# Tuning a minibinder against the RQC P-site tRNA stabilizing factor

A lone tryptophan sat among greasy residues just before the target's acidic tail, at one side of a site that also included a lysine- and arginine-rich stretch. The target was the RQC P-site tRNA stabilizing factor from Chrysiogenaceae, or possibly one domain of it, and its partner was a helical minibinder of 94 residues.

Target sequence: MRLDIFLKKSRLIKRRPLAKKMCDEGMVQVNGRVAKAGTKLLVGDTIAIDSASRLVEARIEELPGGNVRKDRAAELYSVLKNERKQINILDWFDDDEEDDDF

Starting binder: SYFEKLYKEVEKELDKVLKKKPVDKKAFAKASKKFIKIDFEEVDFDKLSDKDVDEIINLSEELVLKLAKKGKLTASKAMKFMHHLVLDKILENQ

In silico complex, binder last:
């Protein structure tokens, strides 16, 4: 099963254009390697979603054959990590010689 | 479109902050939070098509590239920060 399809069916990333863009930005890994939206998945594979606010790691428990009910989507995987990140916009401010606000 | 108008308004606010030297870091952080919040309060994500989501993603990237050319932020840091915050906002509201 394609990574983007599993992300949609599991509701980890429900929108395919979002899943594609996050993969292109290197924010999604399969088994520790940055993955493309078309990466093929197997049961037991680990997905990591490293977003700006959160790191989610999940192991695939089931690859569905059809549509998945919303209330059963989380049964497709086991959560290994779910860690909140702090967002500090000022950390990205440039400290080079052209920045006068030291 | 609605999103084009939204991001043009955000661009104007960020341009004002980036014109002044030294850059007011608190004003930059406040304007950047508007970039992130606008999608949250005025958009029903359940009603957006995948094409609408793709438009938001493309507009946010375009804005970040424009600001990177104008600001003191390195292009890679500015692109990564602003774009990832938009992606994160969409992810949280799906």
């Amino acid at each position: 099963m394609r990574l983007d399809i599993f992300l949609k069916k599991s509701r980890l990333i429900k929108r395919r254009p979002l899943a594609k863009k996050m993969c292109d930005e290197g924010m999604v890994q399969v088994n520790g390697r940055v993955a493309k939206a078309g990466t093929k998945l197997l049961v037991g594979d680990t997905i990591a979603i490293d977003s700006a606010s959160r790191l989610v790691e999940a192991r695939i428990e089931e690859l569905p054959g059809g549509n998945v009910r919303k209330d059963r989507a989380a049964e497709l995987y086991s959560v290994l990590k779910n860690e909140r990140k702090q967002i500090n916009i000022l950390d990205w401010f440039d400290d080079d010689e052209e920045d006068d606000d030291f | 479109s609605y999103f084009e108008k939204l991001y043009k308004e955000v661009e104007k606010e960020l341009d004002k902050v980036l014109k002044k030297k030294p850059v007011d870091k608190k004003a930059f952080a406040k304007a950047s939070k508007k970039f992130i919040k606008i999608d949250f309060e005025e958009v029903d994500f359940d009603k957006l098509s995948d094409k609408d989501v793709d438009e938001i993603i493309n507009l946010s990237e375009e804005l970040v590239l424009k600001l990177a050319k104008k600001g003191k932020l390195t292009a890679s840091k500015a692109m990564k920060f602003m774009h990832h915050l938009v992606l994160d906002k969409i992810l949280e509201n799906q």

Every structure and binding effect here was a model's prediction, presumably a reasonable guess, and none was measured.

At the outset, the binder's second helix touched target Ile89 and Phe93. Its third helix lay along target Arg15, Pro17, Leu18 and Lys21, and its fourth ran from target Trp92 past Ser51 and Ser53 to Ile13. Each mutant carried one mutation in the running best, initially the starting binder.

## 1. Leucine 73 to lysine

In this binder, leucine 73 to lysine was predicted to leave binding about the same. Neither side chain held a lasting contact with the target from this loop position, so the new charge had no target partner. Small gains elsewhere, including a hydrogen bond from binder His84 to target Glu25, brought no clear benefit, and leucine stayed.

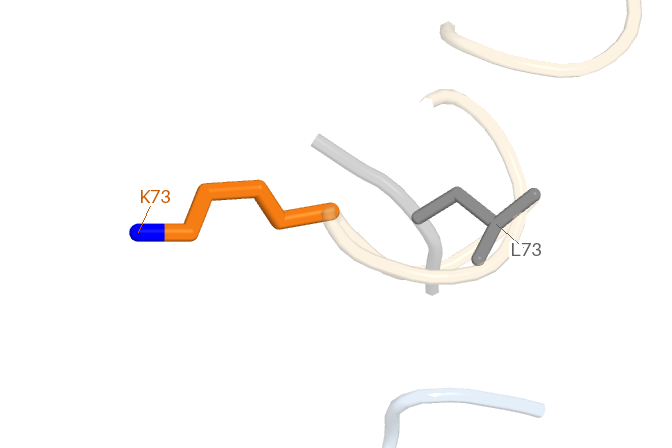
Leucine 73 to lysine, with the old binder overlaid on the new pose and no target residue near enough to draw; close-ups show old side chains in gray, new ones in orange and target residues in blue. Here and below, any dashes link polar atoms that lie close in one sampled model; a bond that most other predictions lack is treated as absent in the text.

## 2. Phenylalanine 28 to valine

With phenylalanine 28 changed to valine, the running best was merely matched in predicted binding. The ring on the second helix had rested against target Ile89 and Phe93, whereas the shorter valine reached only Phe93. New salt bridges, from binder Lys77 to target Asp94 and binder Lys80 to target Glu25, may have offset the loss. Phenylalanine stayed.

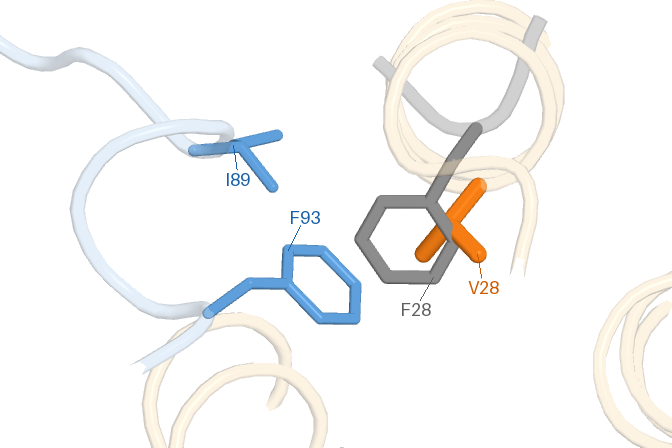
Phenylalanine 28 to valine, with target Ile89 and Phe93.

## 3. Leucine 73 to tyrosine

The leucine 73 to tyrosine mutant had a computed affinity level with the running best. Like leucine, the larger ring found no stable hold on the target. Nearby binder Ala75 and Ala78 came to touch target Phe93 and Trp92, respectively, but the mutation was not kept.

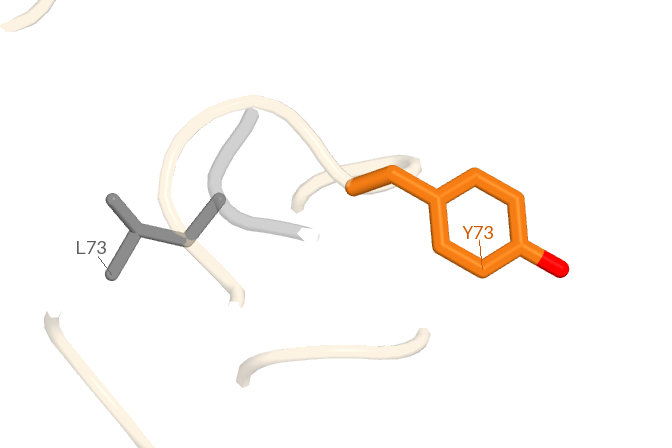
Leucine 73 to tyrosine, with the old binder overlaid on the new pose and no target residue within drawing range.

## 4. Aspartate 50 to histidine

Aspartate 50 to histidine was a predicted step back from the running best. On the third helix, aspartate had formed a salt bridge with target Arg15 and touched Pro17. Histidine lay against Arg15 and hydrogen-bonded to it, but the salt bridge disappeared, as did backbone hydrogen bonds from binder Phe45 and Leu48 to that arginine. A mostly neutral ring was probably a poorer partner for the positive charge, and aspartate stayed.

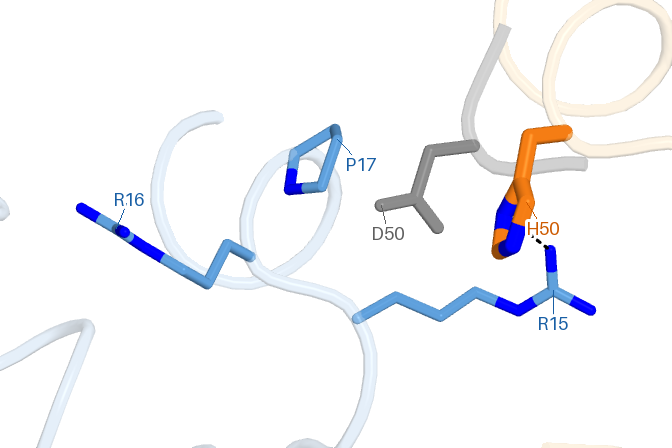
Aspartate 50 to histidine, with target Arg15, Arg16 and Pro17.

## 5. Aspartate 50 to glutamate

For aspartate 50 to glutamate, the predicted verdict on binding was neutral. Glutamate gave up the contact with target Pro17 but preserved the salt bridge to Arg15 and added a hydrogen bond to the Arg16 backbone. Taken with histidine, this suggested that charge mattered more than length here. Aspartate was retained.

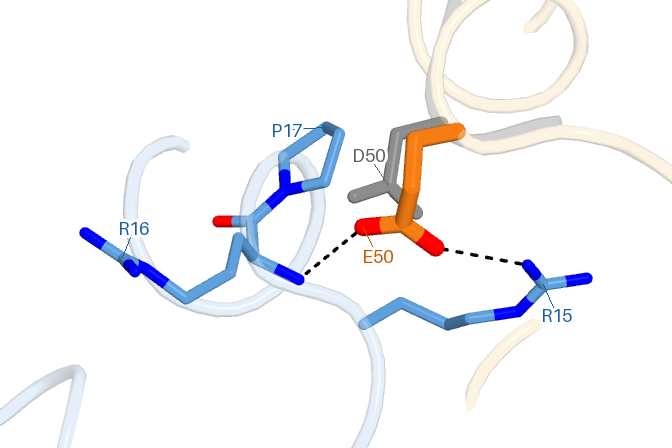
Aspartate 50 to glutamate, with target Arg15, Arg16 and Pro17.

## 6. Leucine 73 to valine

Once leucine 73 became valine, the binder was modelled as neither tighter nor weaker. Valine also stayed clear of the target and was not adopted. Charged, aromatic and small branched side chains had now all been tolerated, as one would expect outside the interface.

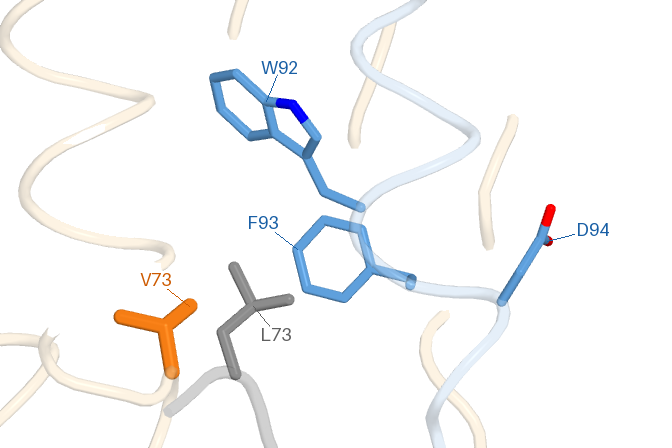
Leucine 73 to valine, with target Trp92, Phe93 and Asp94.

## 7. Valine 23 to alanine

In this binder, valine 23 to alanine made little difference to predicted binding. The loop valine had only grazed target Phe93, and alanine fell short of it. So faint a contact apparently contributed little. The running best was unchanged.

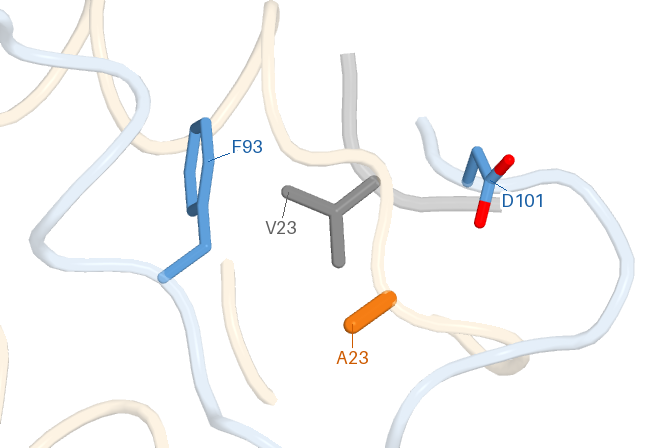
Valine 23 to alanine, with target Phe93 and Asp101.

## 8. Lysine 25 to alanine

Changing lysine 25 to alanine gave a mutant expected to bind about as well as the running best. Lysine had leaned on target Phe93 from the second helix; the binder now repositioned, and alanine met target Leu90 instead. Binder Phe28 and Lys80 reached target Trp92, while binder His84 and Leu85 left target Met27 and Ile87. These exchanges seemed to cancel, and lysine stayed.

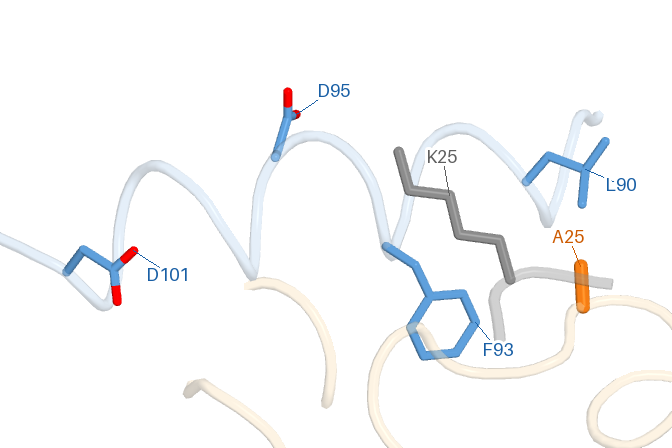
Lysine 25 to alanine, with target Leu90, Phe93, Asp95 and Asp101.

## 9. Glutamate 61 to tyrosine

The glutamate 61 to tyrosine mutant fell below the running best in computed affinity. This third-helix glutamate had formed a salt bridge with target Lys21, despite lying near the like charge of target Glu25. Tyrosine only brushed both. Losing the attraction probably cost more than relieving the repulsion saved, so glutamate stayed.

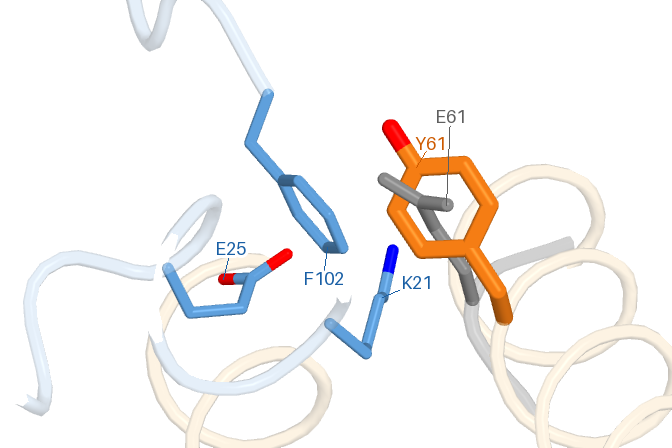
Glutamate 61 to tyrosine, with target Lys21, Glu25 and Phe102.

## 10. Leucine 91 to tryptophan

Leucine 91 to tryptophan was a predicted improvement and became the running best. From the fourth helix, leucine had touched target Ile13, Leu18 and Met22. Tryptophan kept those contacts, extended to target Ile49, Ser51, Arg54 and Val56, and hydrogen-bonded to the backbone of target Leu12. Its broad ring, with an NH to donate, appeared to fill a largely greasy pocket that leucine had only partly occupied.

The binder also settled into a new position. Its Phe45, Leu48 and Asp50 lost their bonds to target Arg15, while its Glu42 formed a salt bridge with target Lys21, its Val43 lay against that lysine, and its Phe45 met target Leu18.

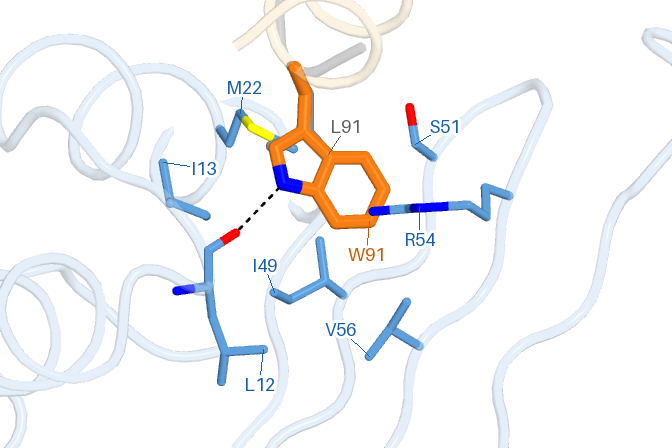
Leucine 91 to tryptophan, with target Leu12, Ile13, Met22, Ile49, Ser51, Arg54 and Val56.

## 11. Leucine 63 to tyrosine

For leucine 63 to tyrosine, the predicted verdict on binding was favorable. In the new arrangement, this third-helix leucine had touched target Phe93 alone, whereas tyrosine spanned Ile89, Trp92 and Phe93. A flat ring plausibly covered this aromatic patch better, outweighing the lost salt bridge from binder Lys72 to target Asp96. Tyr63 joined Trp91 in the running best.

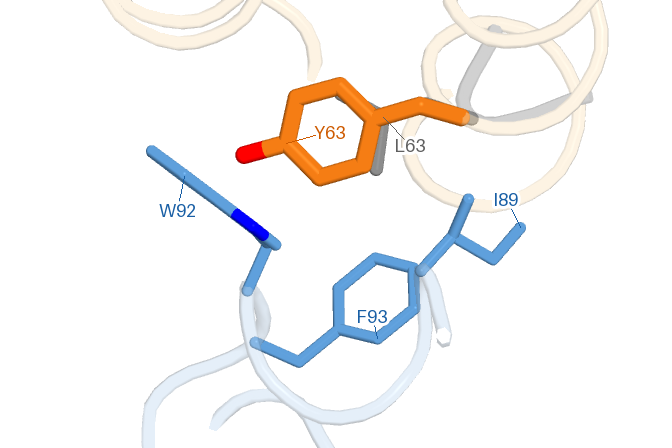
Leucine 63 to tyrosine, with target Ile89, Trp92 and Phe93.

## 12. Isoleucine 90 to leucine

Once isoleucine 90 became leucine, predicted binding was essentially unchanged. Both isomers rested against target Leu18 from the fourth helix, although neighboring binder Trp91 lost its own contact with Leu18 in the mutant. The position seemed to accept either branching pattern, and isoleucine stayed.

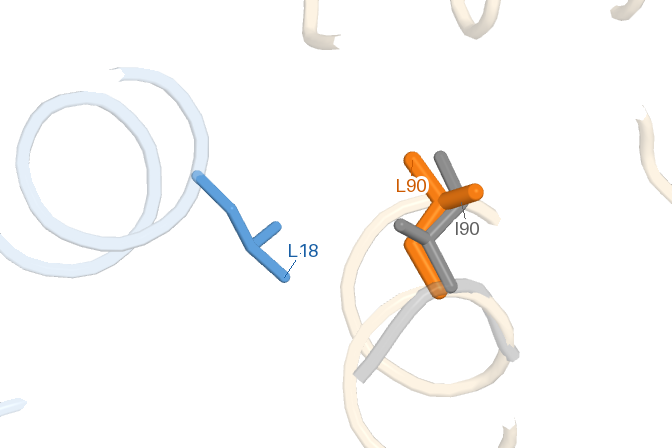
Isoleucine 90 to leucine, with target Leu18.

## 13. Histidine 83 to arginine

In this binder, histidine 83 to arginine sharply reduced predicted binding. Histidine had lain against target Glu25 from the fourth helix, and arginine added a salt bridge to it. However, the binder moved, breaking the links from its Glu42, Asp44 and Leu59 to target Lys21, Arg15 and Ile87, respectively. The longer side chain may have secured its charge pair at the expense of the wider fit. Histidine stayed.

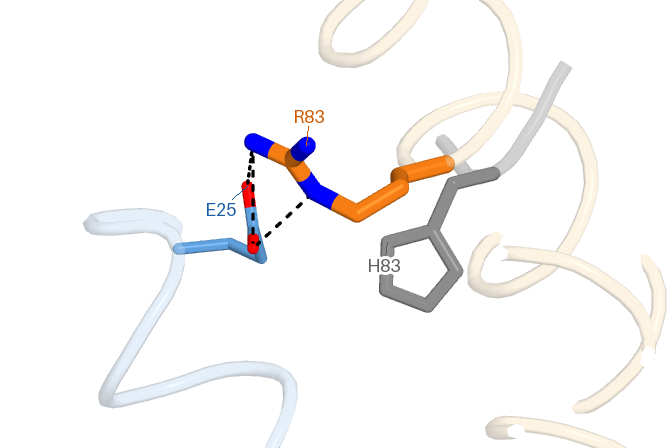
Histidine 83 to arginine, with target Glu25.

## 14. Aspartate 44 to glycine

With aspartate 44 changed to glycine, the running best remained the better predicted binder. This loop residue had made a backbone hydrogen bond with target Arg15, which glycine only skimmed. Adjacent binder Val43 picked up such a bond instead, so the contacts did not fully explain the decline. Glycine's flexibility may have loosened the loop, and aspartate was retained.

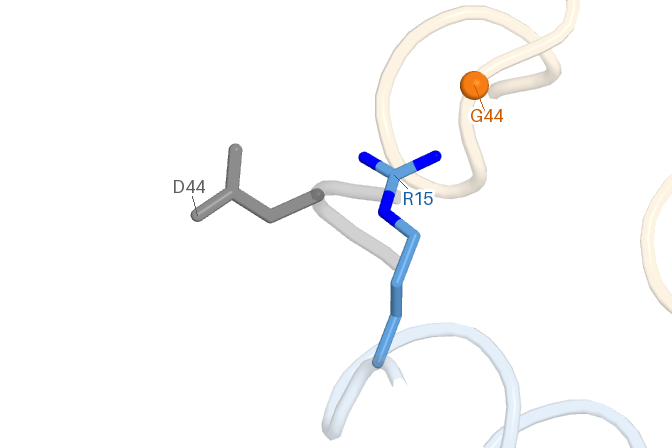
Aspartate 44 to glycine, with target Arg15 and the old binder overlaid on the new pose.

## 15. Valine 64 to alanine

The valine 64 to alanine mutant dropped far below the running best in computed affinity and was discarded. Neither residue had a persistent target contact, yet the binder shifted. Its Glu42, Asp44 and Leu59 lost their partners, while its Phe45 and Leu48 regained their original bonds to target Arg15. Valine may have braced the third helix within the binder, though the interface contacts could not establish that.

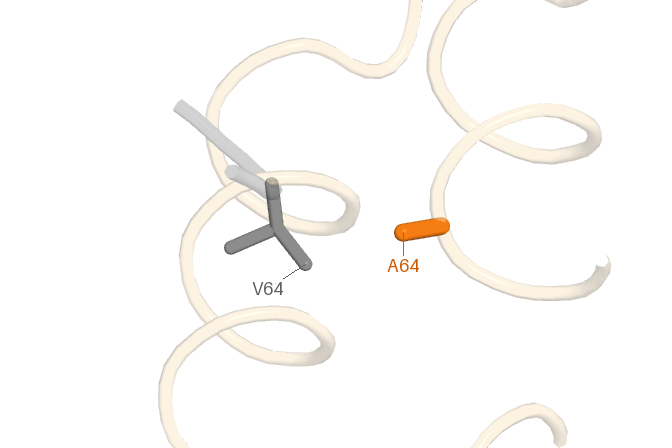
Valine 64 to alanine, with the old binder overlaid on the new pose and no target residue close enough to show.

## 16. Tryptophan 91 to phenylalanine

Tryptophan 91 to phenylalanine was a large predicted regression. Phenylalanine still touched target Ile13, Met22, Ile49 and Ser51, but missed Leu18, Arg54 and Val56 and could not donate the hydrogen bond to Leu12. The binder slid back toward its original bonds with target Arg15. Aromatic character alone seemed insufficient: tryptophan's size, its NH or both probably mattered, and it stayed.

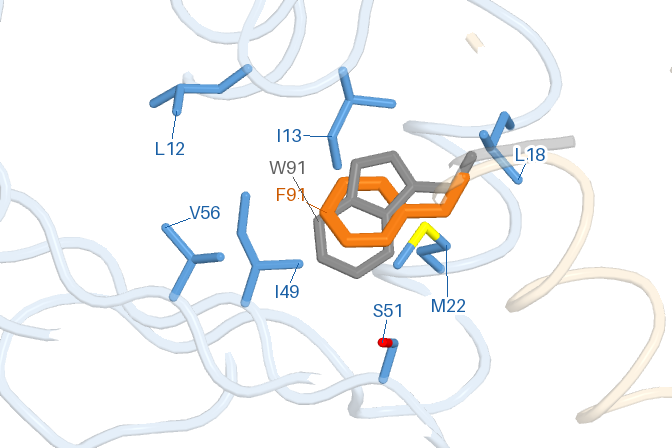
Tryptophan 91 to phenylalanine, with target Leu12, Ile13, Leu18, Met22, Ile49, Ser51 and Val56.

## What this target wanted

The best design overall combined leucine 91 to tryptophan with leucine 63 to tyrosine. It was predicted to bind far better than the starting binder, with a confidently modelled interface.

Final binder: SYFEKLYKEVEKELDKVLKKKPVDKKAFAKASKKFIKIDFEEVDFDKLSDKDVDEIINLSEEYVLKLAKKGKLTASKAMKFMHHLVLDKIWENQ

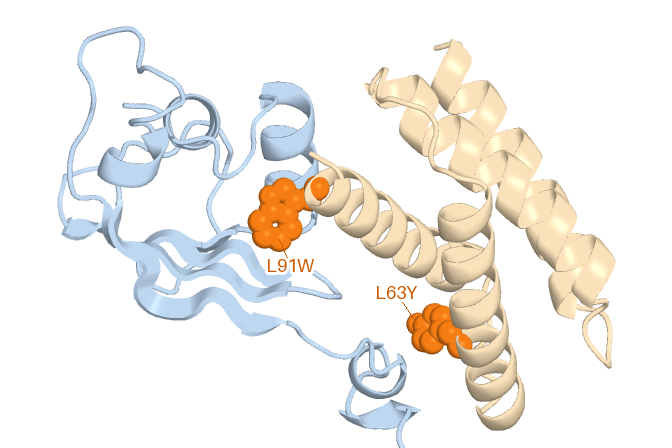
The final complex, with the target in pale blue, the binder in pale orange and the side chains that differ from the start as orange spheres.

The predictions favored large aromatic side chains at two places: tryptophan at binder position 91, in the pocket lined by target Ile13, Met22, Ile49 and Val56, and tyrosine at position 63, across target Ile89, Trp92 and Phe93. At binder position 90, either isoleucine or leucine served against target Leu18.

Other modelled supports went untested by mutation. Binder Phe81 lay against target Ile89 and Trp92, and binder Leu87 against target Met22 and Met27. Binder Asp88 hydrogen-bonded to target Ser51 and Ser53, while binder Glu42, Lys77 and Glu92 paired with target Lys21, Glu97 and Arg84, respectively. Acidic side chains at binder positions 50 and 61 were favored in the starting arrangement, but neither featured in the final interface.

The predictions argued against a smaller ring at binder position 91, glycine at 44, arginine at 83 despite its salt bridge, and alanine at 64 despite its lack of target contact. Overall, they favored filling the target's greasy surfaces while preserving the residues that seemed to hold the binder in position.